# Fitting a helical minibinder to a RelE/StbE toxin

Exposed aromatic rings and prolines offer a binder greasy surface to cover, but when lysines and acids lie beside them, every charge that gets covered needs a partner or a route to water. That was the problem at this site on a type II toxin-antitoxin mRNA interferase toxin of the RelE/StbE family, from candidate-phyla bacteria.

Target sequence: MIKVTYNKSFLKSLKKLPPAIQKKTAVLLETLQGNPFHPLLHTKKLSGPLAGFLSFRVTRDYRVVFRFLDPETIQLITAANRKDIYR

Starting binder, 94 residues: DIKEILKEAIDVLKKLPDNVEFDVYYDFFKKAEDEEDEEERRKTLKKIVNFFKNNFKSFVANLEDDDDDGDDDEERRNKIRIIKLFKLLYEALQ

Modelled complex:
């Protein structure tokens, strides 16, 4: 089971999103802990300024950006509309 | 011995089709290879093996979900070989 960590910055980003997205994100975090490459997550490596990070899909328009701190630990970075993940 | 298994795993992962899970394993193994402290390298390798052990079904499914019209005997052997290398690494770290 993967350990998932996050800070206040991640929580703030999530709280700005619609309540339905917050709820679905919570459910998908359980999936992430079981298998970060689960097909439902549509996990991708990010490029350019976000090289070294990954994202998983919450809905068509919403993503969570994360990274591995080590093979057994994930750090959640931000939850945002896909248009905003590059800031 | 462990260094040779690690080197071969990196080489085989480079030959696999483009896939986020294979890319993440490659990054894990490359970080372990670049680690100069042997004890830290072993700790990282143990975590990689544990991650694989917990995600084995997903890893095998991704190997089988590759487009088979592009598969040849060498590509299939590389897929099988990486699974064997994980097992060898697990045994060597015990």
């Amino acid at each position: 089971m993967i350990k998932v960590t996050y800070n206040k910055s991640f929580l703030k980003s999530l709280k700005k999103l619609p309540p339905a997205i917050q709820k679905k994100t919570a459910v998908l975090l359980e999936t992430l802990q079981g298998n970060p490459f689960h097909p439902l997550l549509h996990t991708k490596k990010l490029s350019g300024p976000l090289a070294g990070f990954l994202s998983f899909r919450v809905t068509r328009d919403y993503r969570v950006v994360f990274r591995f701190l080590d093979p057994e630990t994930i750090q959640l970075i931000t939850a945002a509309n896909r248009k905003d993940i590059y800031r | 011995d462990i260094k040779e298994i690690l080197k071969e795993a990196i080489d085989v992962l480079k030959k696999l089709p483009d896939n986020v899970e294979f890319d993440v394993y490659y990054d894990f193994f490359k970080k372990a290879e670049d680690e100069e402290d042997e004890e830290e390298r072993r700790k990282t390798l143990k975590k990689i093996v544990n991650f694989f052990k917990n995600n084995f079904k997903s890893f095998v499914a991704n190997l089988e979900d590759d487009d088979d019209d592009g598969d040849d005997d060498e590509e299939r052997r590389n897929k099988i070989r990486i699974i064997k290398l994980f097992k060898l690494l697990y045994e060597a770290l015990q």

All structures and binding outcomes here were predicted by computer, and none was measured. A script chose the edits, and each variant was made from and compared with the best design so far, called the parent.

At the start, binder helix 2 laid V20, E21 and V24 against the target's F37, and F28 against its F68 and P71. From helix 3, F51 covered all of these target residues, while K47 and N50 met the target's acidic D70 and E72.

## K31F

Once K31F was introduced, the design became a weaker predicted binder. The helix 2 lysine had only grazed the target's L69, and phenylalanine found no lasting partner. Although binder V20 picked up the target's K45, the edit probably left a greasy ring in water.

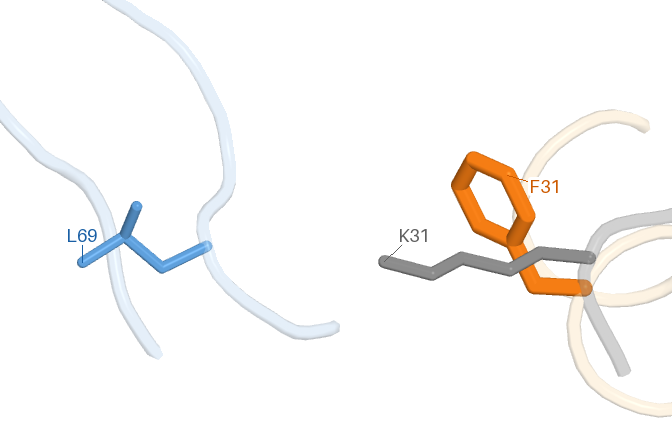
K31F near the target's L69, with the old side chain gray, the new one orange and target residues blue. Only one of the repeated predictions is pictured each time, with dashes for its possible hydrogen bonds; the text counts only contacts that most of the models share.

## E21D, K47N and N54S

Benchmarked against the parent, the E21D, K47N and N54S variant ranked far lower for predicted binding. Binder E21 had rested on the target's F37, K47 had formed a salt bridge with its D70, and N54 had brushed its M1. No reliable complex emerged, so the loss could not be traced to any one shortened side chain.

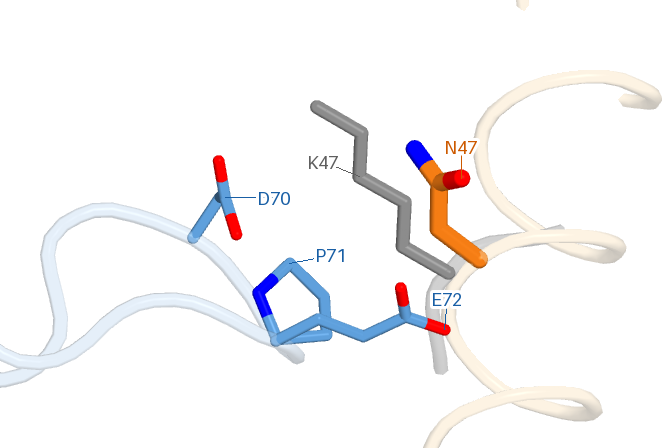
K47N beside the target's D70, P71 and E72.

## E21V, V24I and D27W

The binder bearing E21V, V24I and D27W was predicted to engage the target far less tightly than the parent. Its placement was uncertain. Tryptophan could not replace binder D27's salt bridge with the target's K45, and added bulk at 24 may have crowded the target's F37 and F68.

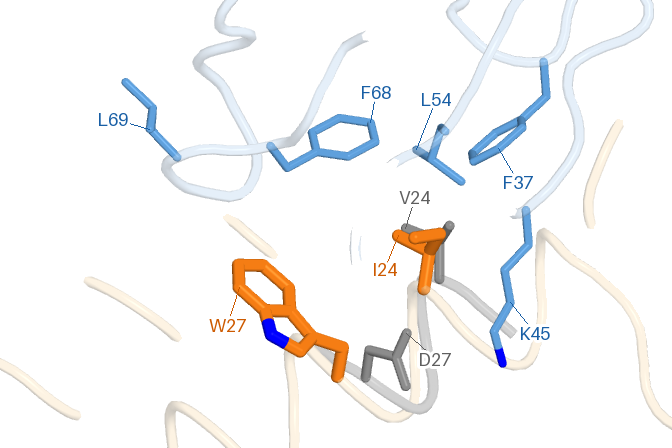
V24I and D27W with the target's F37, K45 and F68.

## F51L

As a result of F51L, predicted affinity was gained, and this variant became the parent. The helix 3 phenylalanine had touched the target's I2, P36, F37, F68 and P71. Leucine kept only P71, while binder F28 gained the target's D70. A smaller hydrophobe may have let the helices settle better, though the shrunken contacts alone did not explain the gain.

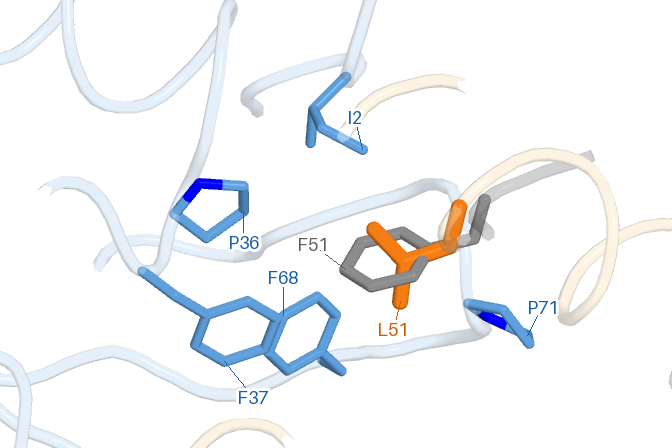
F51L among the target's I2, P36, F37, F68 and P71.

## D23Q, K47R and N50T

With D23Q, K47R and N50T introduced, predicted affinity fell. Binder Q23 still lay against the target's K45, and R47 preserved the salt bridge to its D70. Threonine at 50 touched the target's E72 but lost asparagine's hydrogen bond. That loss, or removing an acid beside K45, could have contributed.

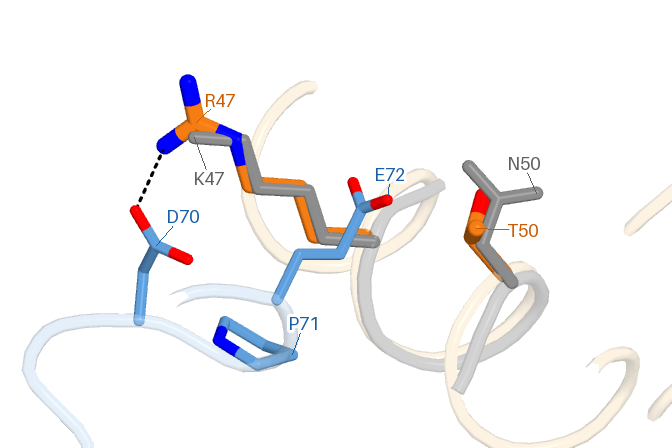
K47R and N50T facing the target's D70, P71 and E72.

## D23G, F28R and I48K

Once D23G, F28R and I48K were introduced, the design became a much weaker predicted binder, with no dependable docking. Binder F28 and I48 had both covered the target's P71, so charges there plausibly spoiled a nonpolar patch. Glycine also removed the side chain next to the target's K45 and may have loosened helix 2.

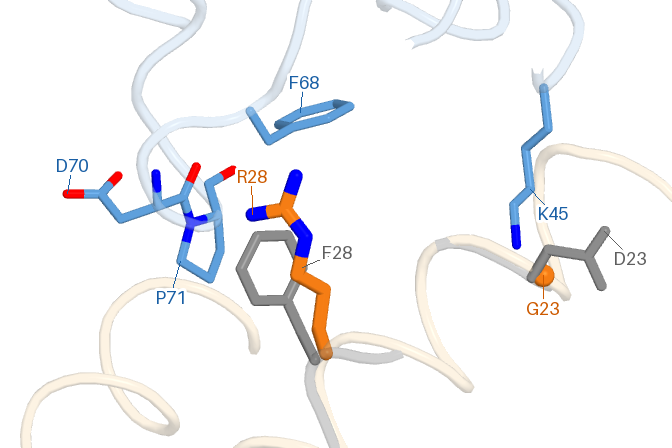
F28R and D23G overlaid on the parent's pose, with the target's K45, F68, D70 and P71.

## V20E, E21D and F28V

Against the parent, the V20E, E21D and F28V variant ranked far lower for predicted binding. The model could not place it with confidence. Binder V20 had nestled against the target's F37, T43 and K44, and F28 had spanned its F68, D70 and P71. Charging one and shrinking the other probably weakened both ends of helix 2's contact surface.

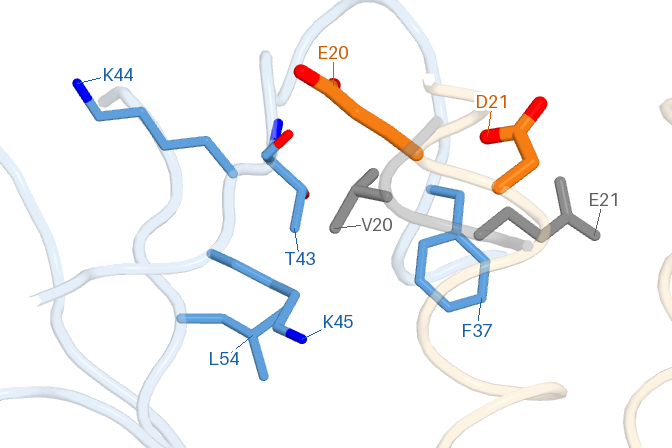
V20E and E21D overlaid on the parent's pose, near the target's F37, T43 and K44.

## V20A, E21Q and F28Y

The binder bearing V20A, E21Q and F28Y was expected to engage the target far less tightly than the parent. Yet all three positions kept their partners, tyrosine added hydrogen bonds to the backbone of the target's F68 and D70, and helix 3 gained contacts around its F37. The contacts did not explain this result.

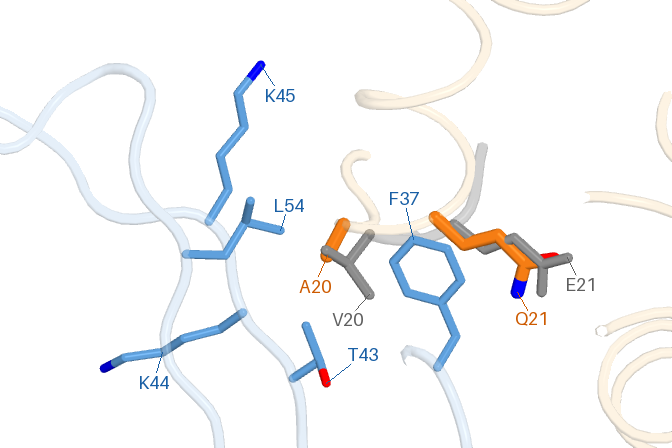
V20A and E21Q against the target's F37, T43 and K44.

## V24E

V24E cost the binder predicted affinity. Like valine, glutamate touched the target's F37 and F68, and it also reached the target's L54. Burying a carboxylate among these hydrophobes was probably costly. Binder D23 and F28 also lost touch with the target's K45 and D70, respectively.

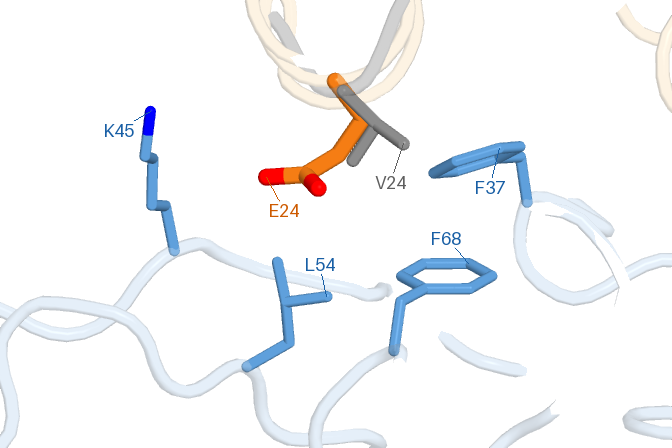
V24E among the target's F37, K45, L54 and F68.

## V20S, E21V and L51M

With V20S, E21V and L51M introduced, predicted affinity fell sharply, and no trustworthy binding mode remained. Binder positions 20 and 21 had shared the target's F37, while L51 had met its P71. A small polar serine may have covered F37 poorly, but the edits could not be separated.

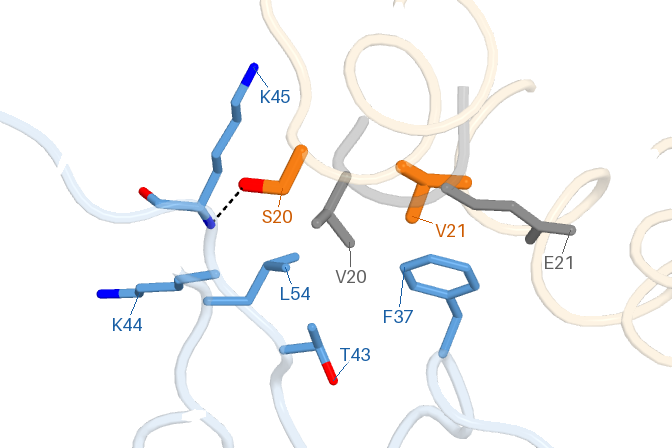
V20S and E21V near the target's F37, T43 and K44.

## E21D, D23R and N50L

Once E21D, D23R and N50L were introduced, predicted binding was about the same, and the parent was kept. Binder D21 and R23 stayed against the target's F37 and K45. Leucine at 50 lost the hydrogen bond to the target's E72, perhaps offset by binder L51 reaching its P36 and F37 and binder N55 bonding to its N35. Aspartate at 21 was therefore tolerable in this company.

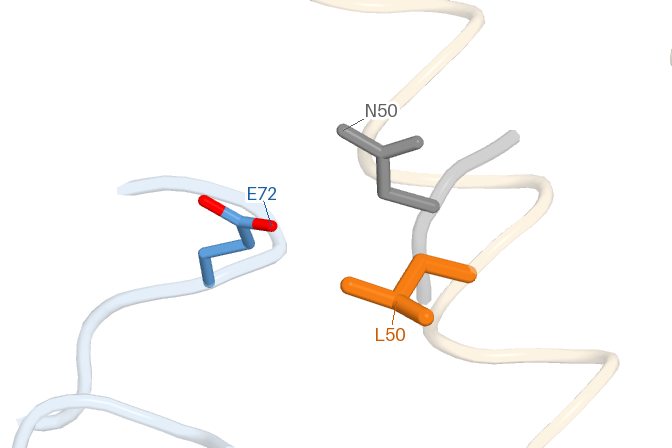
N50L beside the target's E72.

## K15R, K47S and R76K

The K15R, K47S and R76K variant ranked about level with the parent for predicted binding and was not adopted. Binder positions 15 and 76 stayed clear of the target. Serine at 47 traded the salt bridge with the target's D70 for a hydrogen bond to its E72, suggesting that the bridge was replaceable.

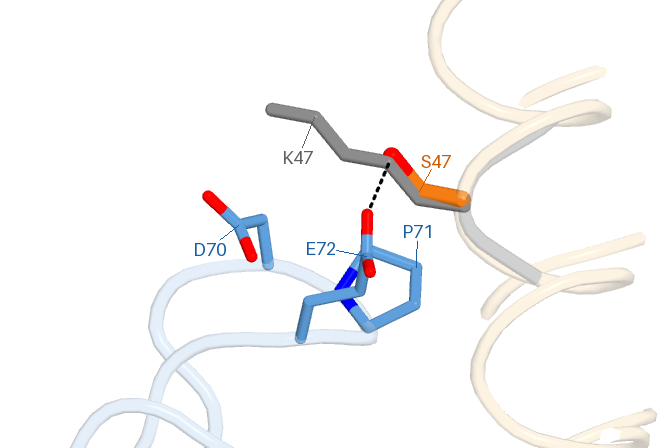
K47S with the target's D70, P71 and E72.

## F28L, T44S and L51S

The binder bearing F28L, T44S and L51S engaged the target far less tightly than the parent in the prediction, and its position was unresolved. Binder F28 and L51 had pressed on the target's P71, with binder T44 at its fringe. Trimming them together likely removed too much nonpolar cover.

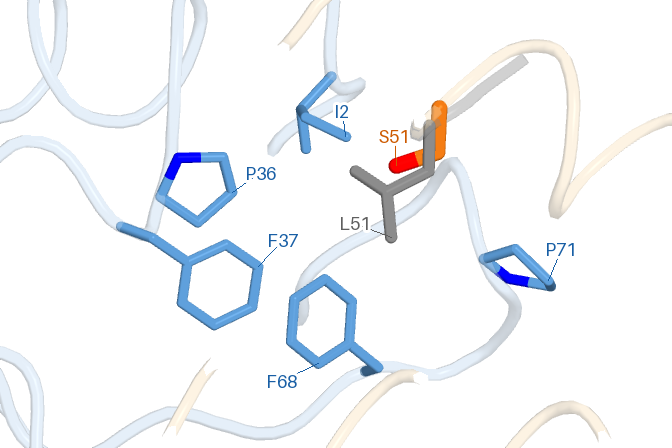
L51S with the target's P36, F37, F68 and P71.

## E21M, S58T and L88E

As a result of E21M, S58T and L88E, computed affinity was gained, and all three were carried forward. Methionine kept the contact with the target's F37, offering a flexible, uncharged chain that may suit the ring better. Binder S58 had hardly reached the target's N35, whereas threonine hydrogen-bonded to it and leaned on F37. Binder position 88, in helix 4, made no lasting contact either way. No edit could claim the gain alone.

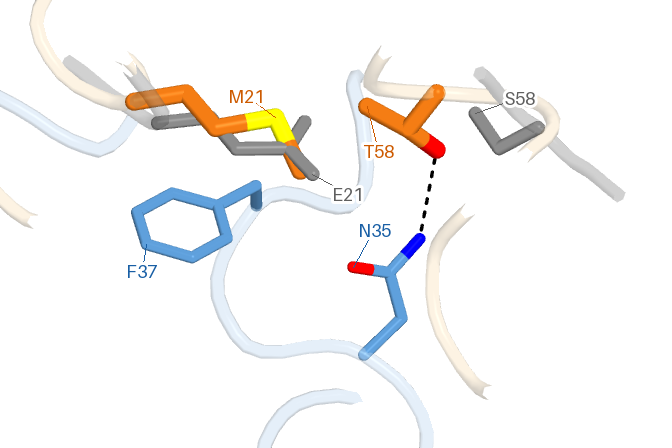
S58T and E21M around the target's N35 and F37.

## N54K, N55S and A61Q

With N54K, N55S and A61Q introduced, predicted affinity rose, giving a new parent. Where binder N54 had skimmed the target's M1, lysine lay along its M1 and I2 and formed a salt bridge with its E72. Binder S55 eased away from the target's N35, and Q61 just reached its P39. The lysine was the likeliest contributor, though it was not tested alone.

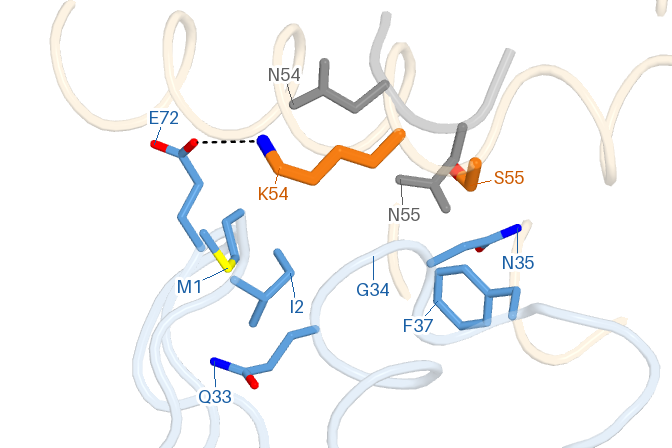
N54K and N55S near the target's M1, I2, N35, F37 and E72.

## M21V, L51E and K54V

Once M21V, L51E and K54V were introduced, the design became a far weaker predicted binder. Binder V21 still met the target's F37. Binder L51, which by now covered the target's P36, F37, F68 and P71, became a glutamate touching only P71. Valine at 54 shifted to the target's N35, giving up M1, I2 and the E72 salt bridge. Both losses plausibly mattered.

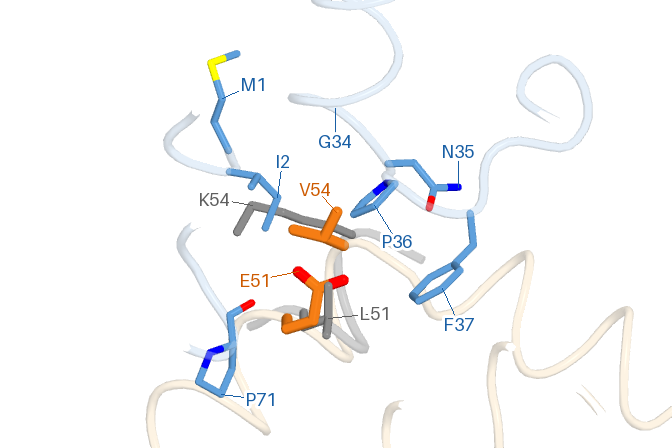
L51E and K54V with the target's M1, I2, N35, F37 and P71.

## E64K

Benchmarked against the parent, E64K ranked about equally for predicted binding and was not retained. Neither side chain at this helix 3 position held a contact with the target, which probably explained why reversing the charge mattered little.

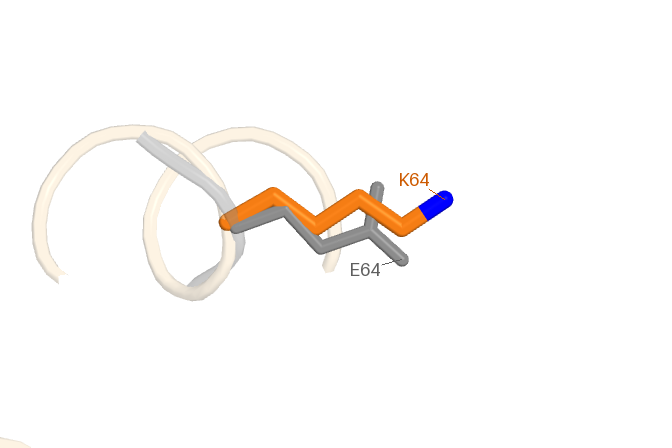
E64K, with no target residue close enough to be drawn.

## What the predictions favor

The best design carried E21M, F51L, N54K, N55S, S58T, A61Q and L88E. Its predicted binding was far better than the starting design's, and its interface was modelled with confidence.

Final binder: DIKEILKEAIDVLKKLPDNVMFDVYYDFFKKAEDEEDEEERRKTLKKIVNLFKKSFKTFVQNLEDDDDDGDDDEERRNKIRIIKLFKELYEALQ

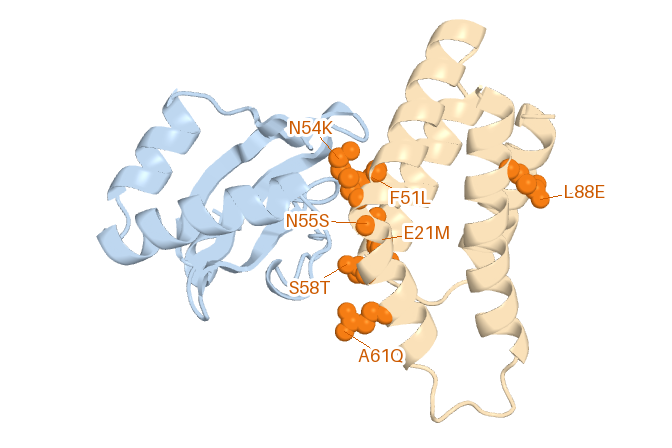
The final complex, with the target pale blue, the binder pale orange and side chains changed from the start as orange spheres.

The predictions favored a nonpolar center over the target's F37, F68 and P71, supplied by binder V20, M21, V24, F28, I48 and L51. Leucine beat phenylalanine at 51, and valine beat glutamate at 24, both in single edits. Every variant that replaced V20 or F28, or put valine at 21, fared far worse, although always alongside other edits.

Around that center, the favored design used polar partners: binder K54 and N50 for the target's E72, T58 for its N35 and F37 backbone, D23 for its K45, and K47 for its D70. Positions 23, 47 and 50 tolerated some substitutions. The predictions argued against putting charge in the center, shrinking several central side chains together, or adding an aromatic ring at 31, where it had nothing to cover.